Q: How can a binder cover exposed aromatic and aliphatic side chains while satisfying the charged and polar groups around them? That is the problem at this mostly helical site on small ribosomal subunit protein uS7cz/uS7cy from Coffea arabica.

The target is: MSRRGAAEEKTAKSDPIYRNRLVNMLVNRILKHGKKSLAYQIIYRAVKKIQQKTETNPLSVLRQAIRGVTPDITVKARRVGGSTHQVPIEIGSTQGKALAIRWLLAASRKRPGRNMAFKLSSELVDAAKGSGDAIRKKEETHRMAEANRAFAHFR

The starting 67-residue minibinder is: GEDEKKEIARKLKKKAEDYAEENGGENKKIAEKIIRIAEAVIDDDLDEEELEDKVEEAKLLLAALYQ

Modelled complex:
């Protein structure tokens, strides 16, 4: 009973005819709790702007942006022999996609202007092409992991 | 399967047609794109990946119109 009620409530609060996983991941991270209606508004406005800018499938832009920003390794600070070192830690695709979305949203917020939908659409289009601050954050993280390869066994 | 995706596309097409009759401007252009996508799903001989991709695109765009 409660399981069916929870499923129906979740369906009624999400996209009424569409349950895109990538949209929901963005919605859950873009704003603080209790602001999902505004979050959906921002995300779908960004989708319309991507459609207008590129004349391509906005879902392909979302997929390419997330894939390009997704790391497969990160670094964590660890104390080794009395010193702090950046230690490489391999991460799975689920954790990597969560990081990618966090970096895309942070990069979007840093863009000039007040219109979050426009800023997010710009970052997503750039990331899909392999550019933008989120891509640079992923690349920096991979460079740091490679530079500290010798410490991988301390993870 | 293929039949399920074509049935979804018929529903998406109907909703987009209704929207396009009552709206103008850029939103009408998006609705017209949804119609073209849905028609390709219904009418064209597409593989499973293409069918899925087009259905998902149409769903996303329709959801964007209703926000």
């Amino acid at each position: 009973m409660s399981r069916r009620g929870a499923a129906e409530e979740k369906t009624a609060k999400s996209d009424p005819i569409y349950r895109n996983r990538l949209v929901n991941m963005l919605v859950n991270r873009i704003l603080k709790h209790g602001k999902k209606s505004l979050a959906y508004q921002i995300i779908y406005r960004a989708v319309k702007k991507i459609q207008q800018k590129t004349e391509t499938n906005p879902l392909s832009v979302l997929r390419q942006a997330i894939r390009g920003v997704t790391p497969d390794i990160t670094v964590k600070a660890r104390r080794v022999g009395g010193s702090t070192h950046q230690v490489p830690i391999e991460i799975g695709s689920t954790q990597g996609k969560a990081l990618a979305i966090r970096w895309l949203l942070a990069a979007s917020r840093k863009r000039p202007g007040r219109n979050m939908a426009f800023k997010l659409s710009s970052e997503l289009v750039d990331a899909a092409k392999g550019s933008g601050d989120a891509i640079r954050k992923k690349e920096e993280t991979h460079r740091m992991a490679e530079a500290n390869r010798a410490f991988a066994h301390f993870r | 399967g293929e039949d399920e995706k074509k049935e979804i596309a018929r529903k998406l097409k109907k909703k987009a047609e209704d929207y396009a009759e009552e709206n103008g401007g850029e939103n009408k252009k998006i609705a017209e794109k949804i119609i073209r996508i849905a028609e390709a799903v219904i009418d064209d001989d597409l593989d499973e990946e293409e069918l899925e991709d087009k259905v998902e695109e149409a769903k996303l765009l329709l959801a964007a119109l209703y926000q």

A: The binder lays its third helix across target Y18, Y44, V47, P58 and L59, with target K48, Q51 and R63 offering polar partners. All structures and outcomes here come from comparing computed models, not from measurement. Each candidate is judged against the template, the best design so far.

Q: Binder E56 hydrogen-bonds to target Y18 and rests against Y18 and L59. What does E56→F do?

A: It is predicted to bind far worse, with no reliable placement on the target. Phenylalanine cannot supply that hydrogen bond, which may explain the loss.

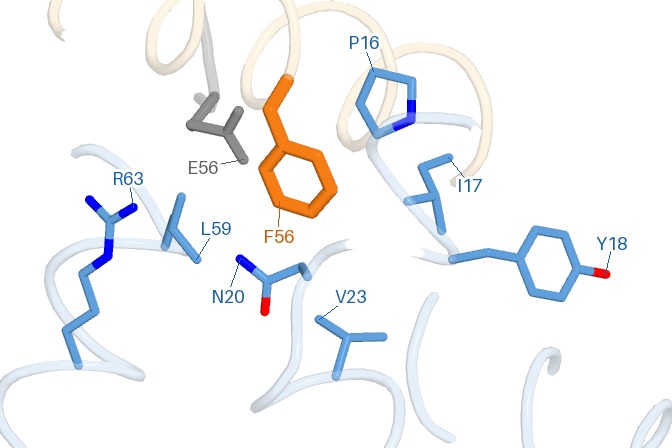
E56→F is shown near target Y18, L59 and R63, with the old side chain gray, the new one orange and target residues blue. Each close-up shows one of several predicted models, with close polar atoms joined by dashes; the description keeps to bonds found in a majority of the models.

Q: Binder D53 forms a salt bridge with target R63, and binder L61 touches target Q51 and P58. What about D53→Y with L61→E?

A: Predicted binding is much worse, and the pose is uncertain. Either losing the ion pair or putting a charge against proline could be responsible.

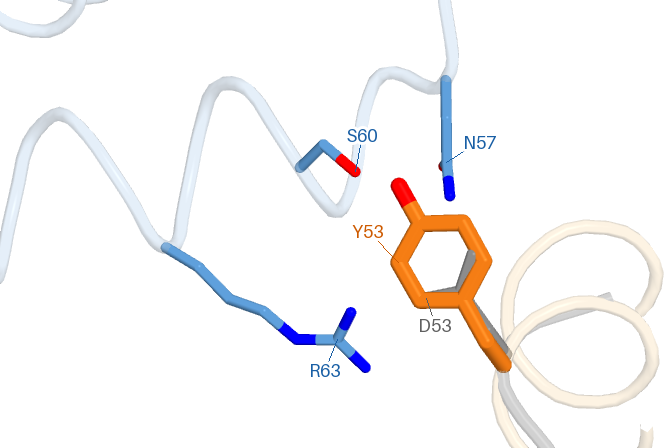
D53→Y is overlaid on the template's pose beside target N57, S60 and R63.

Q: And K59→V with A64→E? The lysine lies against target Y18, the alanine against Y44 and K48.

A: This candidate is also expected to bind far worse. No dependable complex emerges; glutamate may crowd the alanine's space, though the mutations are not separated.

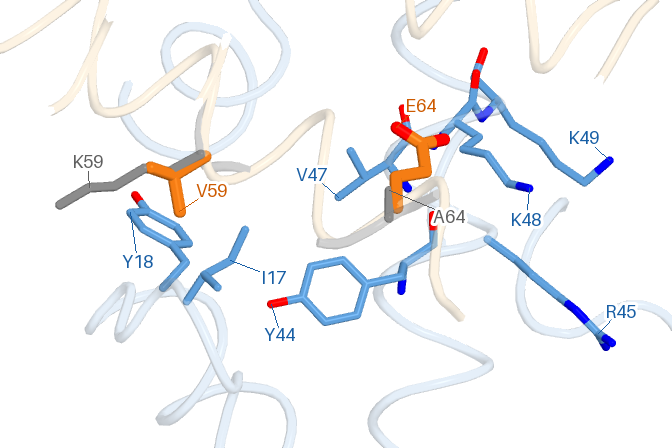
A64→E and K59→V are overlaid on the template's pose near target Y18, Y44 and K48.

Q: Next come K59→N, A63→M and Q67→W. The lysine touches target Y18, and the other two touch Y44.

A: Together they are predicted to bind better, and this becomes the template. Binder N59 hydrogen-bonds to the backbone of target I17, M63 meets target Y18 and Y44, and W67 covers target S37, Y40 and Y44. Binder E56 also gains a salt bridge to target R63. Larger side chains plausibly bury more aromatic surface, but the credit belongs to the set.

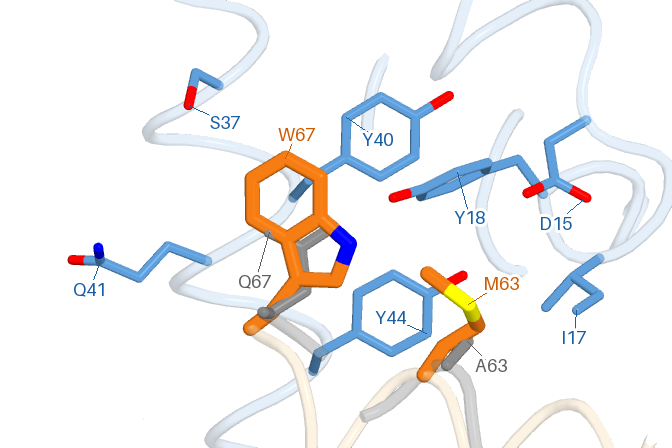
Q67→W and A63→M appear with target Y18, S37, Y40 and Y44.

Q: Binder K15, in the first helix, has no consistent target contact. How does K15→M fare?

A: Modelled binding is far worse, and the binder's placement becomes unreliable. The interface contacts do not explain this.

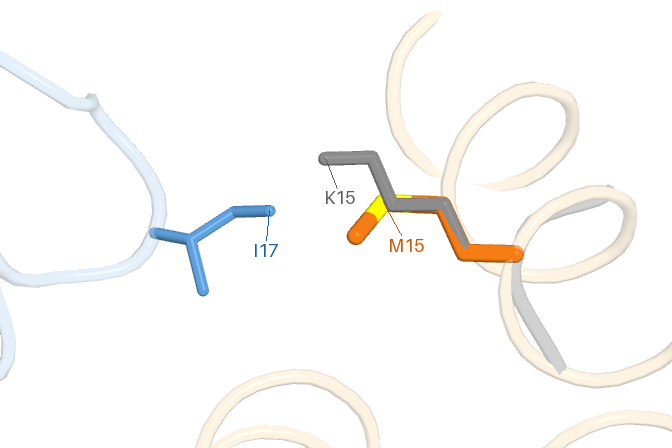
K15→M is overlaid on the template's pose with target I17.

Q: What of D53→E, N59→R and W67→Q? The aspartate pairs with target R63, the asparagine bonds to I17's backbone, and the tryptophan covers S37, Y40 and Y44.

A: That candidate is predicted to bind worse. Binder E53 only grazes target N57, S60 and R63, R59 leans on target I17 and Y18 without the hydrogen bond, and Q67 keeps only target Y44. Lost ring coverage and lost polar pairing may both contribute.

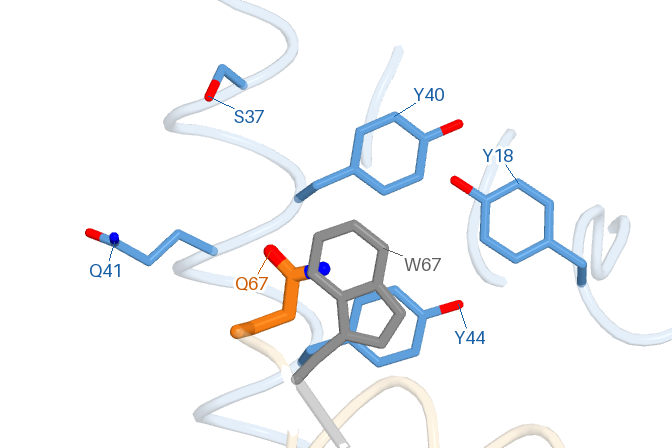
W67→Q is shown beside target S37, Y40 and Y44.

Q: Suppose N27→S, D53→N and E57→D come together. The original residues respectively hydrogen-bond to target K48, pair with R63 and touch N57.

A: The prediction is for much worse binding, without a trustworthy pose. Shorter side chains and a neutralized charge might weaken the polar rim.

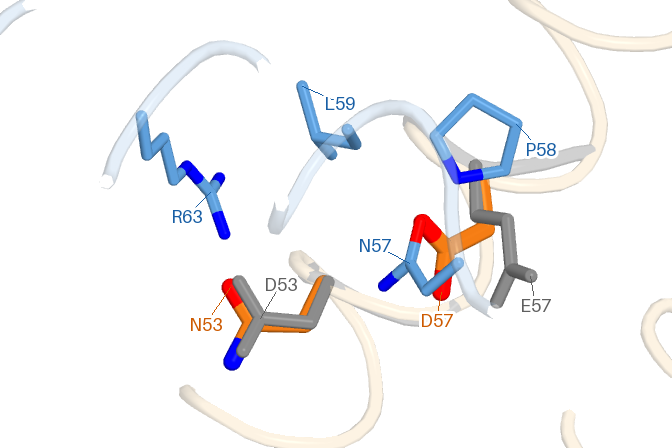
E57→D and D53→N are overlaid on the template's pose near target N57 and R63.

Q: How about E57→Y with Y66→L? Binder E57 touches target N57, while binder Y66 makes no lasting contact.

A: The pair is predicted to bind better and is carried forward. Binder Y57 hydrogen-bonds to target Q51 and lies against Q51, N57 and P58, while binder L66 has no regular partner. Binder A64 picks up target K48, but binder K33, D53 and N59 lose their polar links to target Q51, R63 and I17, respectively. Tyrosine's combination of ring and hydroxyl is a plausible cause, though this candidate does not isolate it.

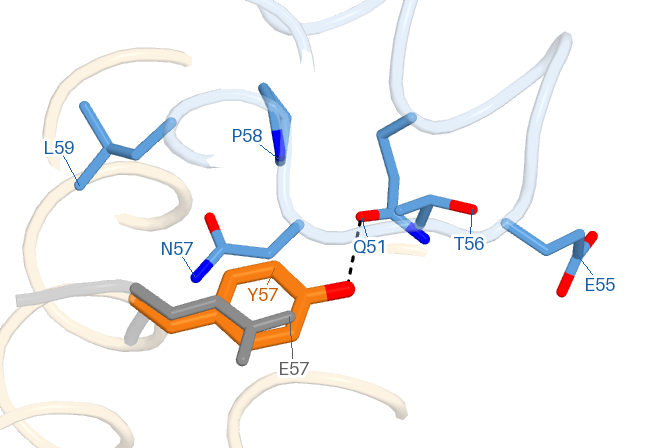
E57→Y appears with target Q51, N57 and P58.

Q: Binder L60 sits among target Y44, V47, P58 and L59, whereas binder L12 and L62 lack steady contacts. What follows from L12→Q, L60→Q and L62→M?

A: Far worse predicted binding follows, with the arrangement unresolved. A polar amide probably suits that hydrophobic patch poorly, and the other mutations could disturb the binder's fold.

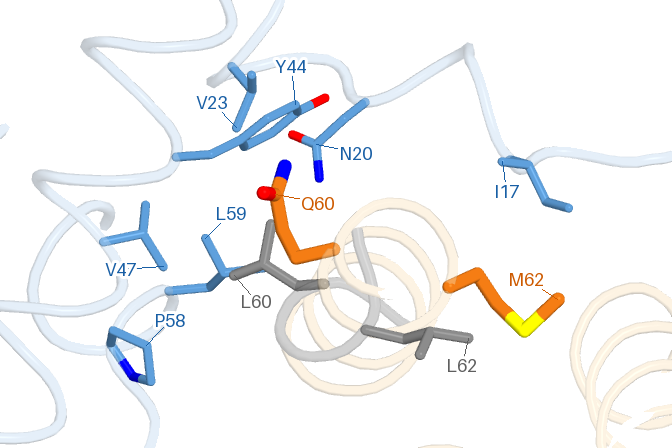
L60→Q and L62→M are shown with target Y44, V47, P58 and L59.

Q: And L61→T with M63→T? In this template the leucine touches target Q51 and P58, the methionine I17 and Y44.

A: This candidate is computed to bind much worse and has no convincing pose. Threonine is short and less favorable in helices, so either mutation could cost packing or stability.

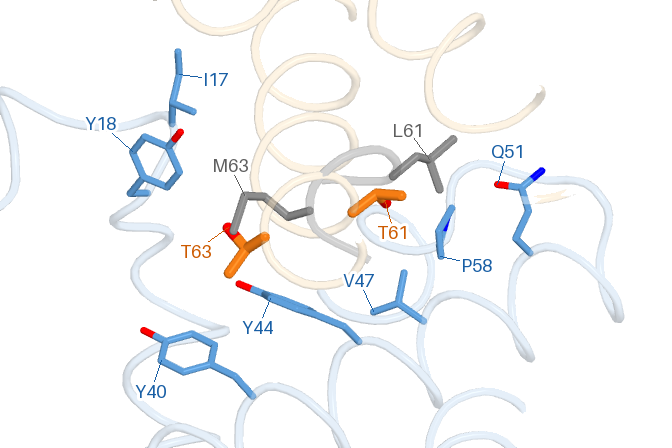
M63→T and L61→T appear near target I17, Y44, Q51 and P58.

Q: Binder E26 just brushes target Q52. What if E26→M accompanies L61→K, at the leucine against target Q51 and P58?

A: Binding is again predicted to be far worse, with no secure placement. Every polar replacement of binder L61 fares badly, suggesting a need for hydrocarbon there, although each comes with another mutation.

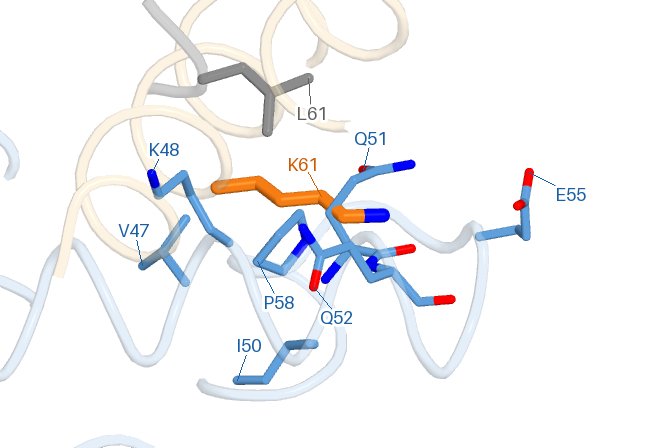
L61→K is overlaid on the template's pose beside target V47, Q51 and P58.

Q: What does E26→K do alone, given that faint contact with target Q52?

A: Predicted binding is essentially unchanged, so the template stays. Binder K26 settles against target Q52, and binder I8 gains contact with target I17. Tolerance of a charge reversal suggests that position 26 is peripheral.

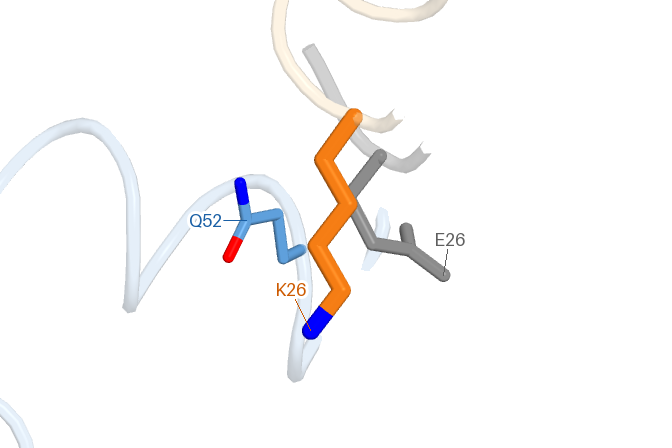
E26→K is shown beside target Q52.

Q: Consider E26→L, E56→R and A64→Y. Binder E26 grazes target Q52; E56 hydrogen-bonds to target N20, touches L59 and pairs with R63; binder A64 meets target Y44, V47 and K48.

A: The models have it binding far worse, without a reliable complex. Arginine could repel target R63, and tyrosine may be too large for the alanine's space.

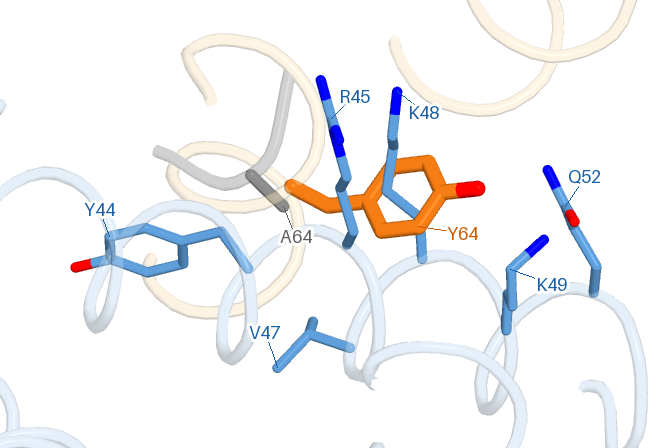
A64→Y is overlaid on the template's pose near target Y44, V47 and K48.

Q: What about L60→I, at the leucine amid target Y44, V47, P58 and L59?

A: It is predicted to bind better and becomes the template. Binder I60 keeps target Y44, V47 and L59 but drops P58; binder Y57 gains target T56, and binder A64 loses target K48. Different branching may seat the helix more snugly, though the contacts alone do not establish why.

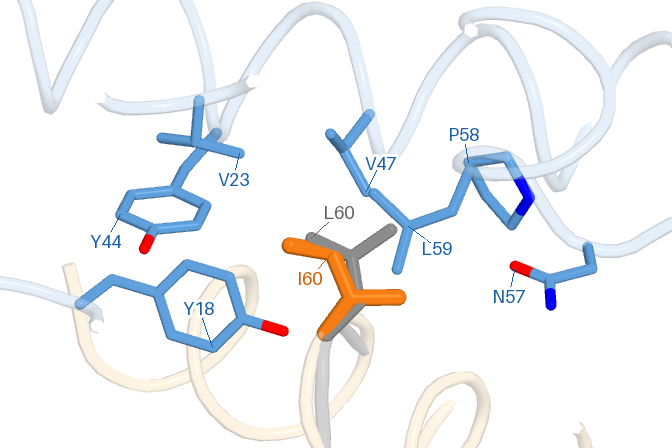
L60→I is shown in the new pose among target Y44, V47, P58 and L59.

Q: How do E7→D, E26→H and W67→F fare? Binder E7 has no stable contact, E26 brushes target Q52, and W67 covers target S37, Y40 and Y44.

A: Predicted binding is worse. Binder D7 still lacks a partner, H26 touches target K48 and hydrogen-bonds to Q52, and F67 retains target Y40 and Y44 but loses S37. The smaller ring may cost more than histidine adds.

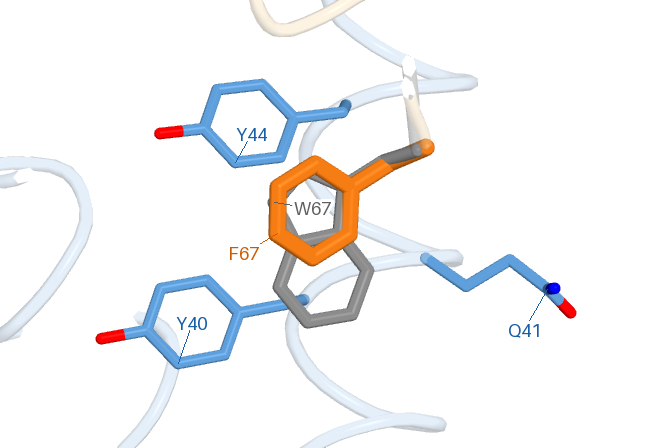
W67→F is shown in the new pose with target Y40, Q41 and Y44.

Q: Binder Y57 hydrogen-bonds to target Q51 and also touches T56, N57 and P58. What happens with Y57→E?

A: The reversion is predicted to bind far worse. Glutamate touches only target N57, and binder E56 loses target L59. Binder I30 and K33 take up target Q51, apparently without compensating. This single mutation supports the tyrosine's importance.

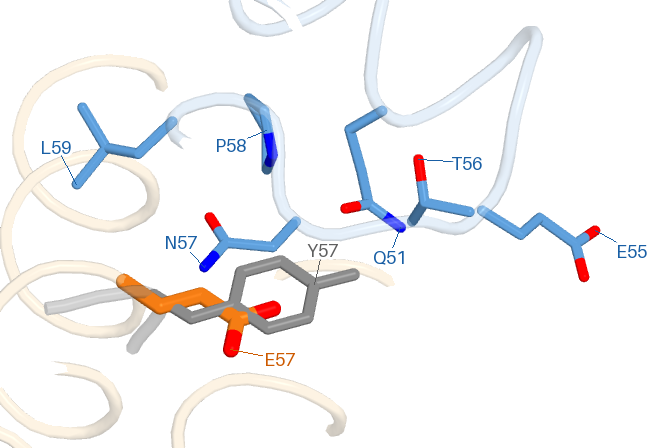
Y57→E appears with target Q51, T56, N57 and P58.

Q: Which design comes out best?

A: The one carrying E57→Y, K59→N, L60→I, A63→M, Y66→L and Q67→W. It is predicted to bind far better than the start, with a confidently modelled interface.

Its sequence is: GEDEKKEIARKLKKKAEDYAEENGGENKKIAEKIIRIAEAVIDDDLDEEELEDKVEYANILLMALLW

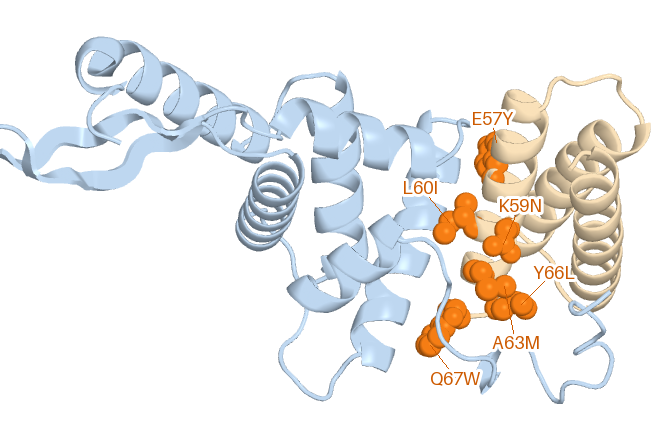
The final complex shows the target pale blue, the binder pale orange and the mutated side chains as orange spheres.

Q: So what does this target want from a binder?

A: The predictions favor a hydrophobic helix face with aromatic ends: isoleucine at binder position 60 against target Y44, V47 and L59, and tyrosine at 57 bonding to target Q51. Glutamate at 56, near target R63, is preferred too.

On evidence from combined mutations, they also favor tryptophan at 67 over target S37, Y40 and Y44, leucine at 61 against target P58, methionine at 63 on target Y44, and a small alanine at 64. Binder N27 and I30 meet target K48, and binder N59 touches target Y18. The predictions discourage polar residues at 60 and 61, bulk at 64, smaller side chains at 67, and loss of the acid at 56 or the ring at 57. They also favor keeping binder K15, despite its lack of steady contact.